# Designing a minibinder against lumazine synthase

A phenylalanine in a loop is the one aromatic residue of this site on 6,7-dimethyl-8-ribityllumazine synthase from Anaeromyxobacter dehalogenans. The rest of the site is two helical stretches and their adjoining loops, where greasy side chains sit among charged ones. Nothing here is measured: structures and binding effects alike are computational predictions.

Target sequence: MNVYEGSLVGTGLKAALVVARFNSLVTEQLLVGAADALRRHGVADGDVDVFRCPGTFELPAVLRRVVATGRYDAVVALGAVIRGGTPHFEYVSAEVTKGVAHVAMEAGCAVAMGVLTCDSMEQALERAGVKAGNKGAEAAAAAVEQANVLRAIARAPARKAE

Starting binder, 86 residues: MSEYIEKFDKYLEKYKETKDLKYLLYAVMAAIRYGKKADSDEDSEIYQEMQDRINEVADPKEKYYVIAKYMELYKENPDFFDFDFE

Predicted complex (target, then binder):
Amino acid sequence: MNVYEGSLVGTGLKAALVVARFNSLVTEQLLVGAADALRRHGVADGDVDVFRCPGTFELPAVLRRVVATGRYDAVVALGAVIRGGTPHFEYVSAEVTKGVAHVAMEAGCAVAMGVLTCDSMEQALERAGVKAGNKGAEAAAAAVEQANVLRAIARAPARKAE
Amino acid sequence: MSEYIEKFDKYLEKYKETKDLKYLLYAVMAAIRYGKKADSDEDSEIYQEMQDRINEVADPKEKYYVIAKYMELYKENPDFFDFDFE
């Protein structure tokens, strides 16, 4: 059997981090984690661009434009949606998830989702590098692996006709 | 005006004046408490402004340290609310 997989080596990859400002106490920690993960996987600092947008709801629109530039091998969405006393939580969470997935399916590069959807600030902070793991770092590593999977697919030899 | 807005302003200003991280911690605690009580779009905007102001005055390492400390205190006693330290 022929196996096509992505390494976690990010050397030579160009990456974009798209980060929502809303819930910035959380999202800035996600950004730090994502940037650190890219660095640890060999992505040069000069090959990482950061794009900021107002809120998590705006992420899909900004991602679509970032992807459309054709400049990046890996793009990571970073945001946080924290349940409040209103029903906006479910609508924003669903719209963001669908929007990011839509961009990812049409993109020519890796698009990974580092968006937290949590019931409390404390739950979000734990997953933003405080207790264990950082969702931004996890998404960045996934973006590197995915970028390399996509490269492997593109370079796979054509099968013989017949 | 909520008492957490007044405490946030007080402690953020003290942090700016002294650079003592305990005041940054107290400002963060007041902000999070305000966010938990937020019940309108206006409240949420005020809460986001508090977060923006923290980001304006504190670098990522200071924020990480303070957030980690907040989580330690929260784990030990989720109900603590006293921000008037001597």

Binder helix 3 lies along target residues Arg21 to Leu25. Helix 4 runs across the target's Glu122, Leu125 and Val130, and helix 2 reaches Met121 and Glu122. Each design is built on the best design so far and compared with it.

## The Phe22 loop and the Gln29 edge

The Q48N variant shows better predicted binding. In binder helix 3, Gln48 lies against the target's Arg21 and Phe22 and hydrogen bonds to Ser24 and the backbone of Arg21 and Asn23. The shorter Asn48 keeps only the Phe22 contact and the Asn23 backbone bond, while the binder's Asp52 settles against Arg21. Contacts with target Leu25 also shift, from Ile32 and Ile67 to Ile54. The shorter amide may let the helix seat more comfortably. Q48N is carried forward.

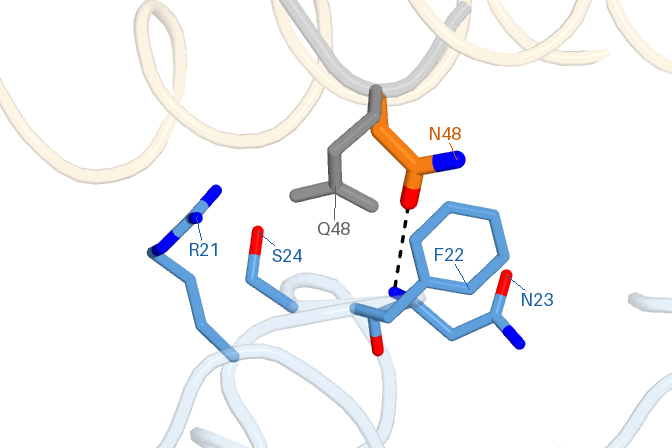
Q48N beside target Arg21, Phe22, Asn23 and Ser24, with the old side chain gray, the new one orange and the target's residues blue. Each close-up shows one of several predicted models, with close polar atoms joined by dashes; the text goes by what most predictions agree on, which may be fewer bonds.

For Y64N, the computed verdict is an equivalent binder. Tyr64, in binder helix 4, only grazes the target's Gln29 and Gly129, and asparagine does the same. The ring apparently contributes little, and tyrosine stays.

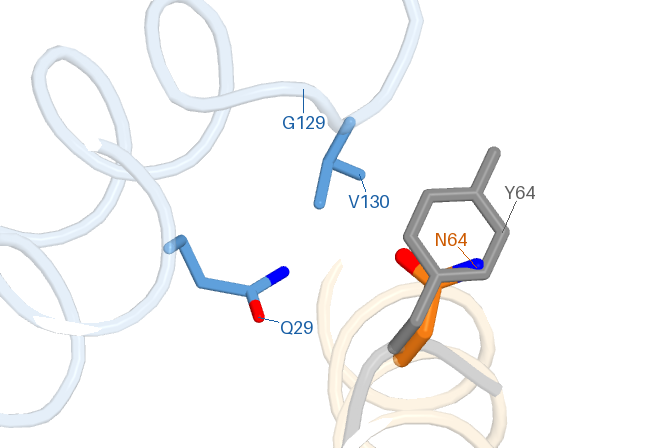
Y64N near target Gln29, Gly129 and Val130.

K63N seems to help binding in the model. Lys63 of helix 4 brushes the target's Glu28, and Asn63 brushes Gln29 instead. Neither is a firm contact, so the benefit may be indirect: the backbone of binder Pro60 gains a hydrogen bond to Gln29, and Ile67 replaces Ile54 against Leu25. K63N joins the best design so far.

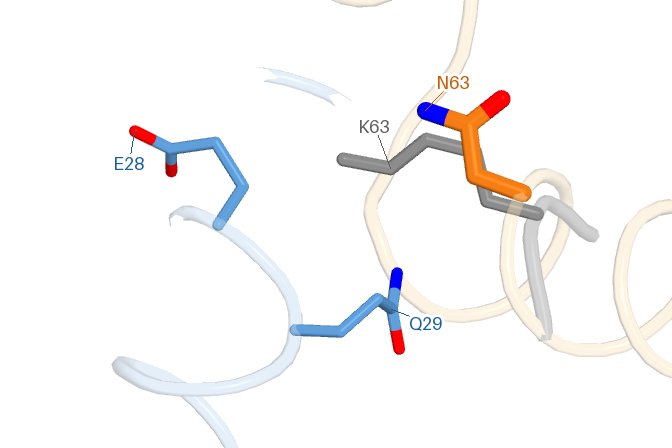
K63N near target Glu28 and Gln29.

## Around Met121 and Leu125

Looking at Y47L, the predicted verdict is neutral. Tyr47 of binder helix 3 rests on the target's Met121, whereas leucine makes no lasting contact, and binder Asn55 also loses its contact with Glu28. The tyrosine's contact looks dispensable, but nothing is gained and the substitution is left out.

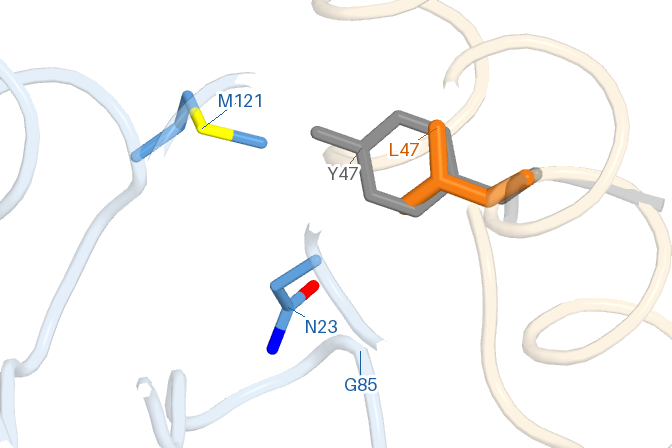
Y47L with target Asn23, Gly85 and Met121.

Applied to this binder, I32T+Y64E+M71E is predicted to be strongly detrimental. In helix 2, the smaller, polar Thr32 nearly loses isoleucine's hold on target Met121. Glu64 comes to lie against Val130. Met71 of helix 4 covers the target's Glu122, Leu125, Glu126 and Val130, but Glu71 keeps only Leu125 and Glu126, adding a hydrogen bond to the latter's backbone. Lost hydrophobic cover and extra negative charge are both plausible causes. The set is dropped.

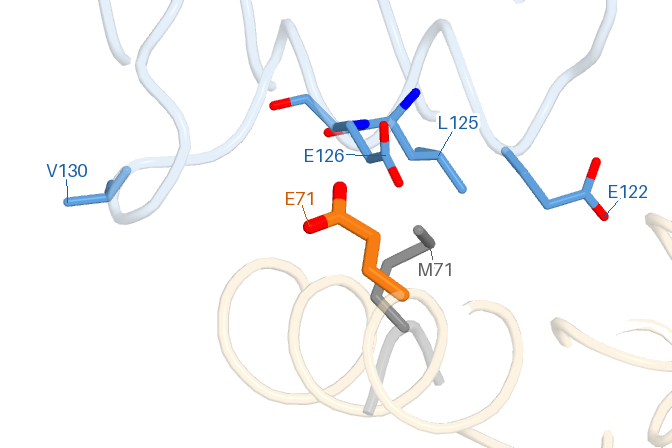
M71E against target Glu122, Leu125, Glu126 and Val130.

On its own, the M71E variant shows poorer predicted binding. This time the glutamate touches target Glu122 and Val130, leaves Leu125 and sits near the like charge of Glu126. A carboxylate is probably a poor match for a greasy patch flanked by acids. The loss is smaller than with the triple substitution, suggesting that I32T, Y64E or both add to the cost there. Met71 stays.

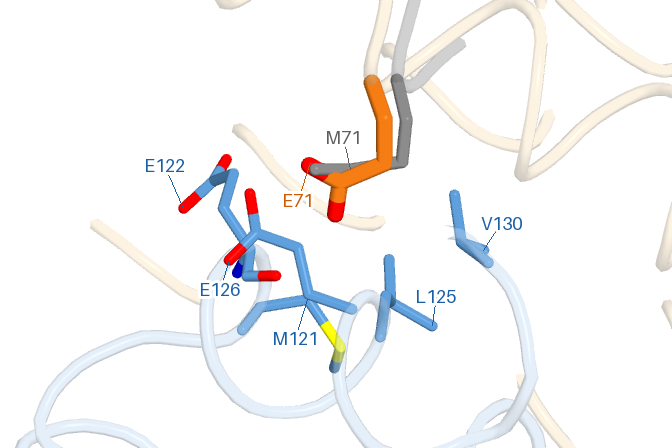
M71E among target Met121, Glu122, Leu125, Glu126 and Val130.

## Where helices 3 and 4 meet the target

For D41F+N63T+Y64T, the model's verdict is an equivalent binder. Phe41 in helix 3 touches target Pro87, as the aspartate does. Both threonines hydrogen bond to the target's Gln29, where their predecessors make only glancing contact. However, binder Pro60 loses its bond to Gln29 and Met71 comes off Val130, so gains and losses may cancel. None of these is kept.

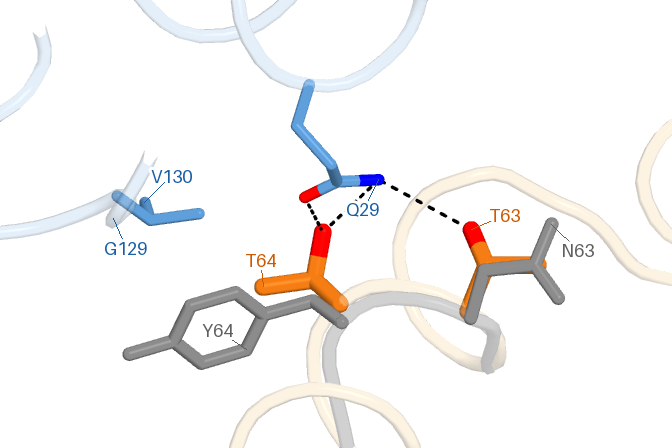
Y64T and N63T near target Gln29, Gly129 and Val130.

N55V+Y64H+M71L seems to help predicted binding. In helix 3, Val55 trades asparagine's hydrogen bonds to target Ser24 for packing against it and keeps the Glu28 contact, while the backbone of binder Asp52 picks up a bond to Ser24. His64 hydrogen bonds to the backbone of target Gly129, which tyrosine only skims. Leu71 covers the same residues as methionine with a less flexible side chain, which may cost less to hold in place. No design isolates any of these substitutions, so they share the credit and all are carried forward.

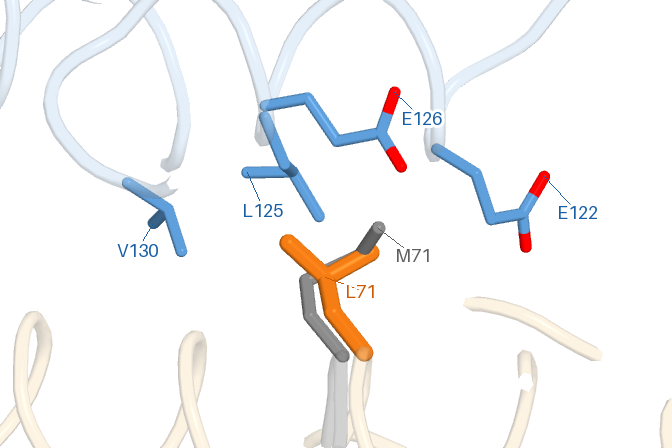
M71L against target Glu122, Leu125, Glu126 and Val130.

Looking at K36R+N48F+H64Q, the computed verdict is neutral. Arg36 in helix 2 preserves lysine's salt bridge to target Glu122. Phe48 lies against Phe22 and Asn23 but cannot make asparagine's hydrogen bond, and Gln64 swaps the Gly129 bond for contact with Val130. Elsewhere, binder Lys75 pairs with Glu126 and Leu71 loses Val130. A large ring seems tolerable at position 48, at least in this combination, but the set is not adopted.

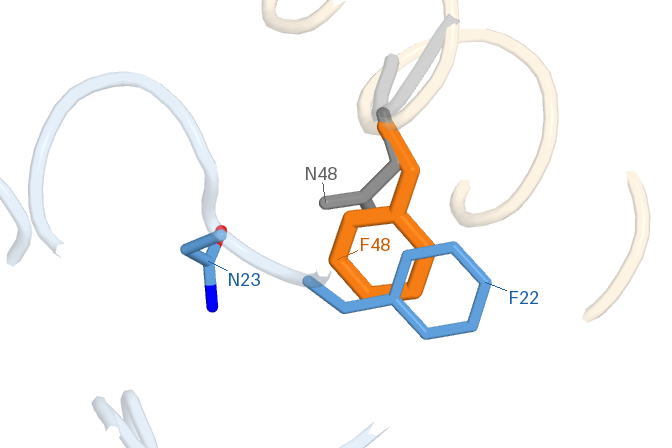
N48F beside target Phe22 and Asn23.

## The Glu122 face and the binder's tail

Y70K+L71F+Y74F, all in helix 4, is predicted to be very detrimental to binding. Tyr70 hydrogen bonds to the target's Glu122 and lies against both it and Leu125. Lys70 holds no contact at all, despite the acid nearby. Phe71 reaches the same residues as leucine, and Phe74 keeps only a trace of tyrosine's contact with Glu122. Losing Tyr70 is the most visible change, though the other substitutions may contribute. All are discarded.

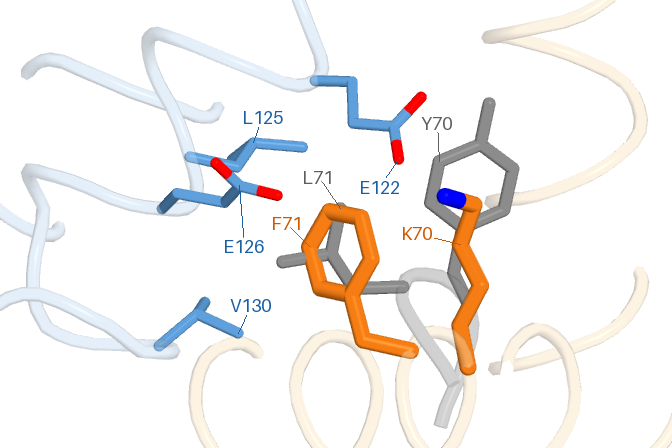
L71F and Y70K with target Glu122, Leu125, Glu126 and Val130.

The F80V variant shows unchanged binding in the prediction. Position 80 is in binder helix 5, where neither side chain engages the target, so the best design so far stands.

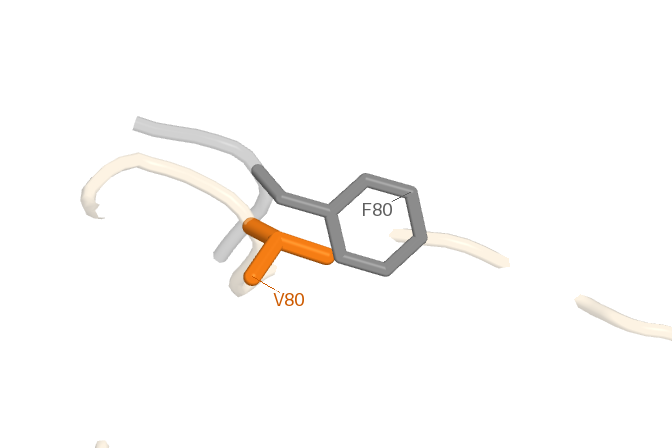
F80V, with no target residue close enough to draw.

## The Leu25 patch and its neighbors

For I67L, the predicted verdict is an equivalent binder. Ile67 of helix 4 spans the target's Leu25, Gln29 and Leu125. Leucine gives up Leu25 for Val130, and the binder's Ile54 and Val55 take over at Leu25, while Tyr47 leaves Met121. Either isomer seems able to keep this greasy surface covered. Isoleucine is retained.

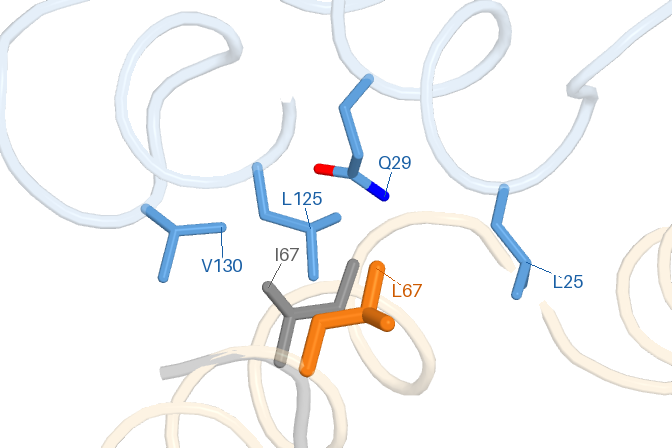
I67L among target Leu25, Gln29, Leu125 and Val130.

N48R+Q51Y+Y74F seems to hurt binding in the model. Arg48 still touches target Phe22 but loses the Asn23 backbone bond. Gln51 of helix 3 hydrogen bonds to the backbone of Ser24 and Leu25. Tyr51 keeps the packing against Asn23 and Leu25 and adds Met121, but its only hydrogen bond runs from its own backbone to Ser24. Binder Tyr47 moves from Met121 to Gly85, and Phe74 stays on Glu122. Giving up amides that pair with the target's backbone is a likely cost, although the substitutions cannot be separated. The set is not kept.

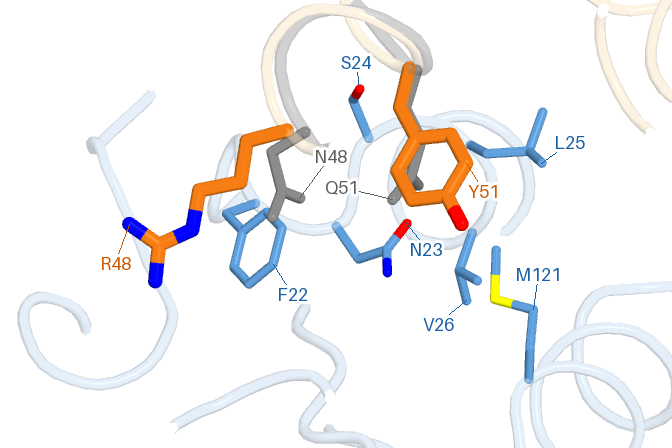
Q51Y and N48R along target Phe22, Asn23, Ser24, Leu25, Val26 and Met121.

## The rim and the helix 2 contacts

Looking at K75E, the modelled verdict is neutral. Lys75 of helix 4 sits near the like charge of target Lys131. Glutamate turns that into a salt bridge but comes close to target Glu126, so one repulsion probably replaces another. Lysine stays.

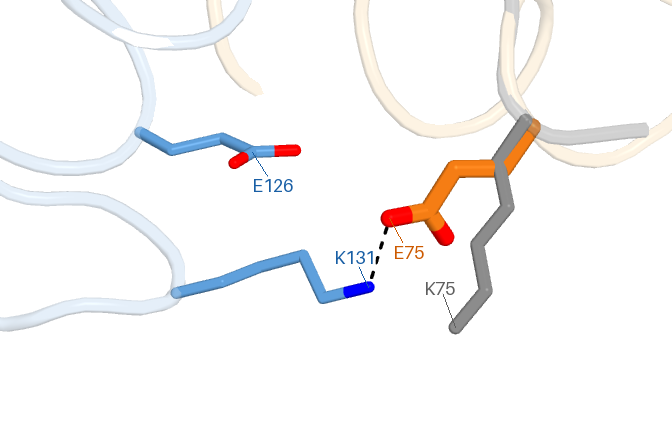
K75E near target Glu126 and Lys131.

Applied to this binder, D43E is predicted to be neutral. Neither acid at this helix 3 position makes a persistent contact with the target, and the substitution is not taken up.

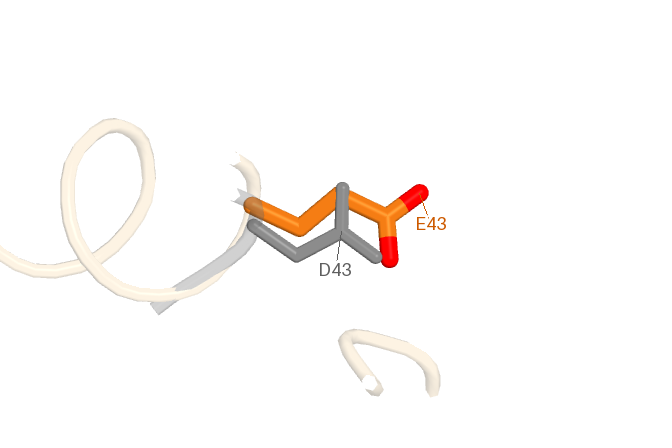
D43E, with no target residue near enough to show.

The I32A+K36R+Y70F variant shows much poorer predicted binding. Ala32 is too short to keep isoleucine's packing against target Met121. Phe70 still lies on Glu122 and Leu125 but has no hydroxyl to bond to Glu122. Arg36 keeps its salt bridge and also appears in an earlier neutral design, so suspicion falls on positions 32 and 70, without settling which matters more. The set is dropped.

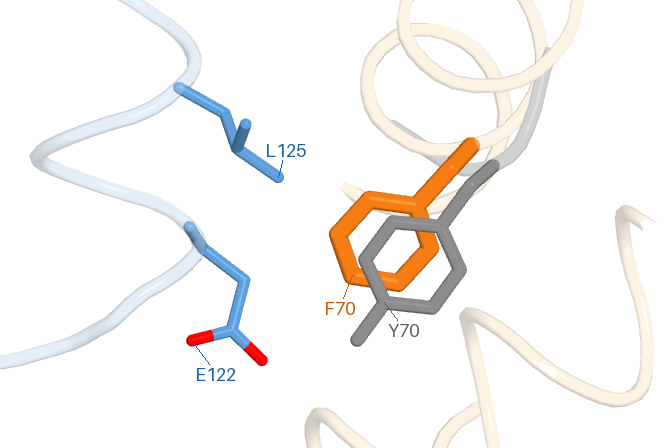
Y70F beside target Glu122 and Leu125.

## The binder's C-terminal end

For F83N, the computed verdict is an equivalent binder. This loop position has no stable contact with the target as either residue, and phenylalanine is left in place.

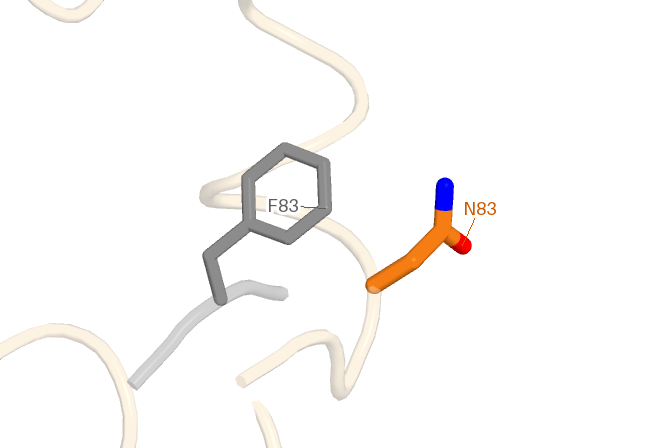
F83N, with the old binder laid onto the new pose and no target residue close enough to draw.

D79N seems not to matter for predicted binding. Neither the acid nor the amide in helix 5 engages the target, which fits the lack of effect. It is not carried forward.

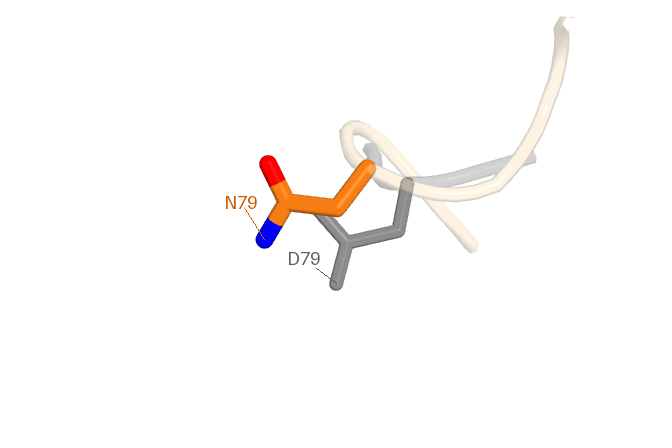
D79N, with no target residue within drawing range.

## What this target wants

The best design overall carries Q48N+N55V+K63N+Y64H+M71L. It is predicted to bind far better than the start, and its interface is modelled with confidence.

Final sequence: MSEYIEKFDKYLEKYKETKDLKYLLYAVMAAIRYGKKADSDEDSEIYNEMQDRIVEVADPKENHYVIAKYLELYKENPDFFDFDFE

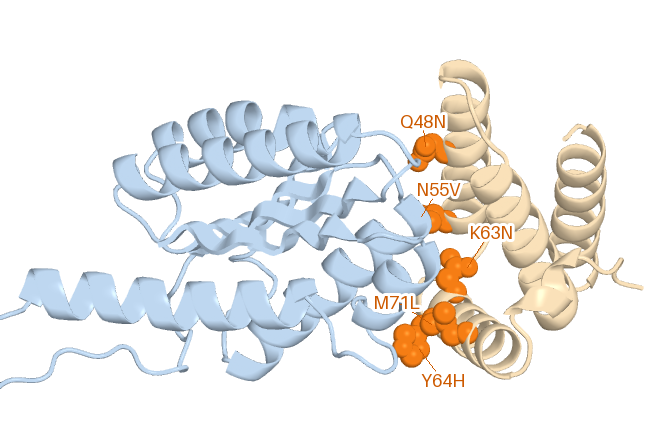
The whole final complex, with the target pale blue, the binder pale orange and the side chains that differ from the start as orange spheres.

Along the target's Arg21 to Leu25 stretch, the predictions favor amides that reach the backbone, Asn48 and Gln51, with binder Asp52 paired to Arg21. Toward Gln29 and Gly129, they favor asparagine over lysine at binder position 63, and Val55 and His64 as part of a set with Leu71. Position 64 otherwise tolerates several side chains.

Over the target's Met121, Leu25, Leu125 and Val130, they favor aliphatic side chains: isoleucine at binder position 32, isoleucine or leucine at 67, and leucine or methionine at 71. Target Glu122 is met by lysine or arginine at 36, the hydroxyl of Tyr70 and the ring of Tyr74.

The clearest thing to avoid is glutamate at binder position 71. Every design that shrinks Ile32 or replaces Tyr70 also fares far worse, and the one replacing Gln51 fares worse, though each includes other substitutions. The substitutions tried at binder positions 43, 47, 75, 79, 80 and 83 make little predicted difference.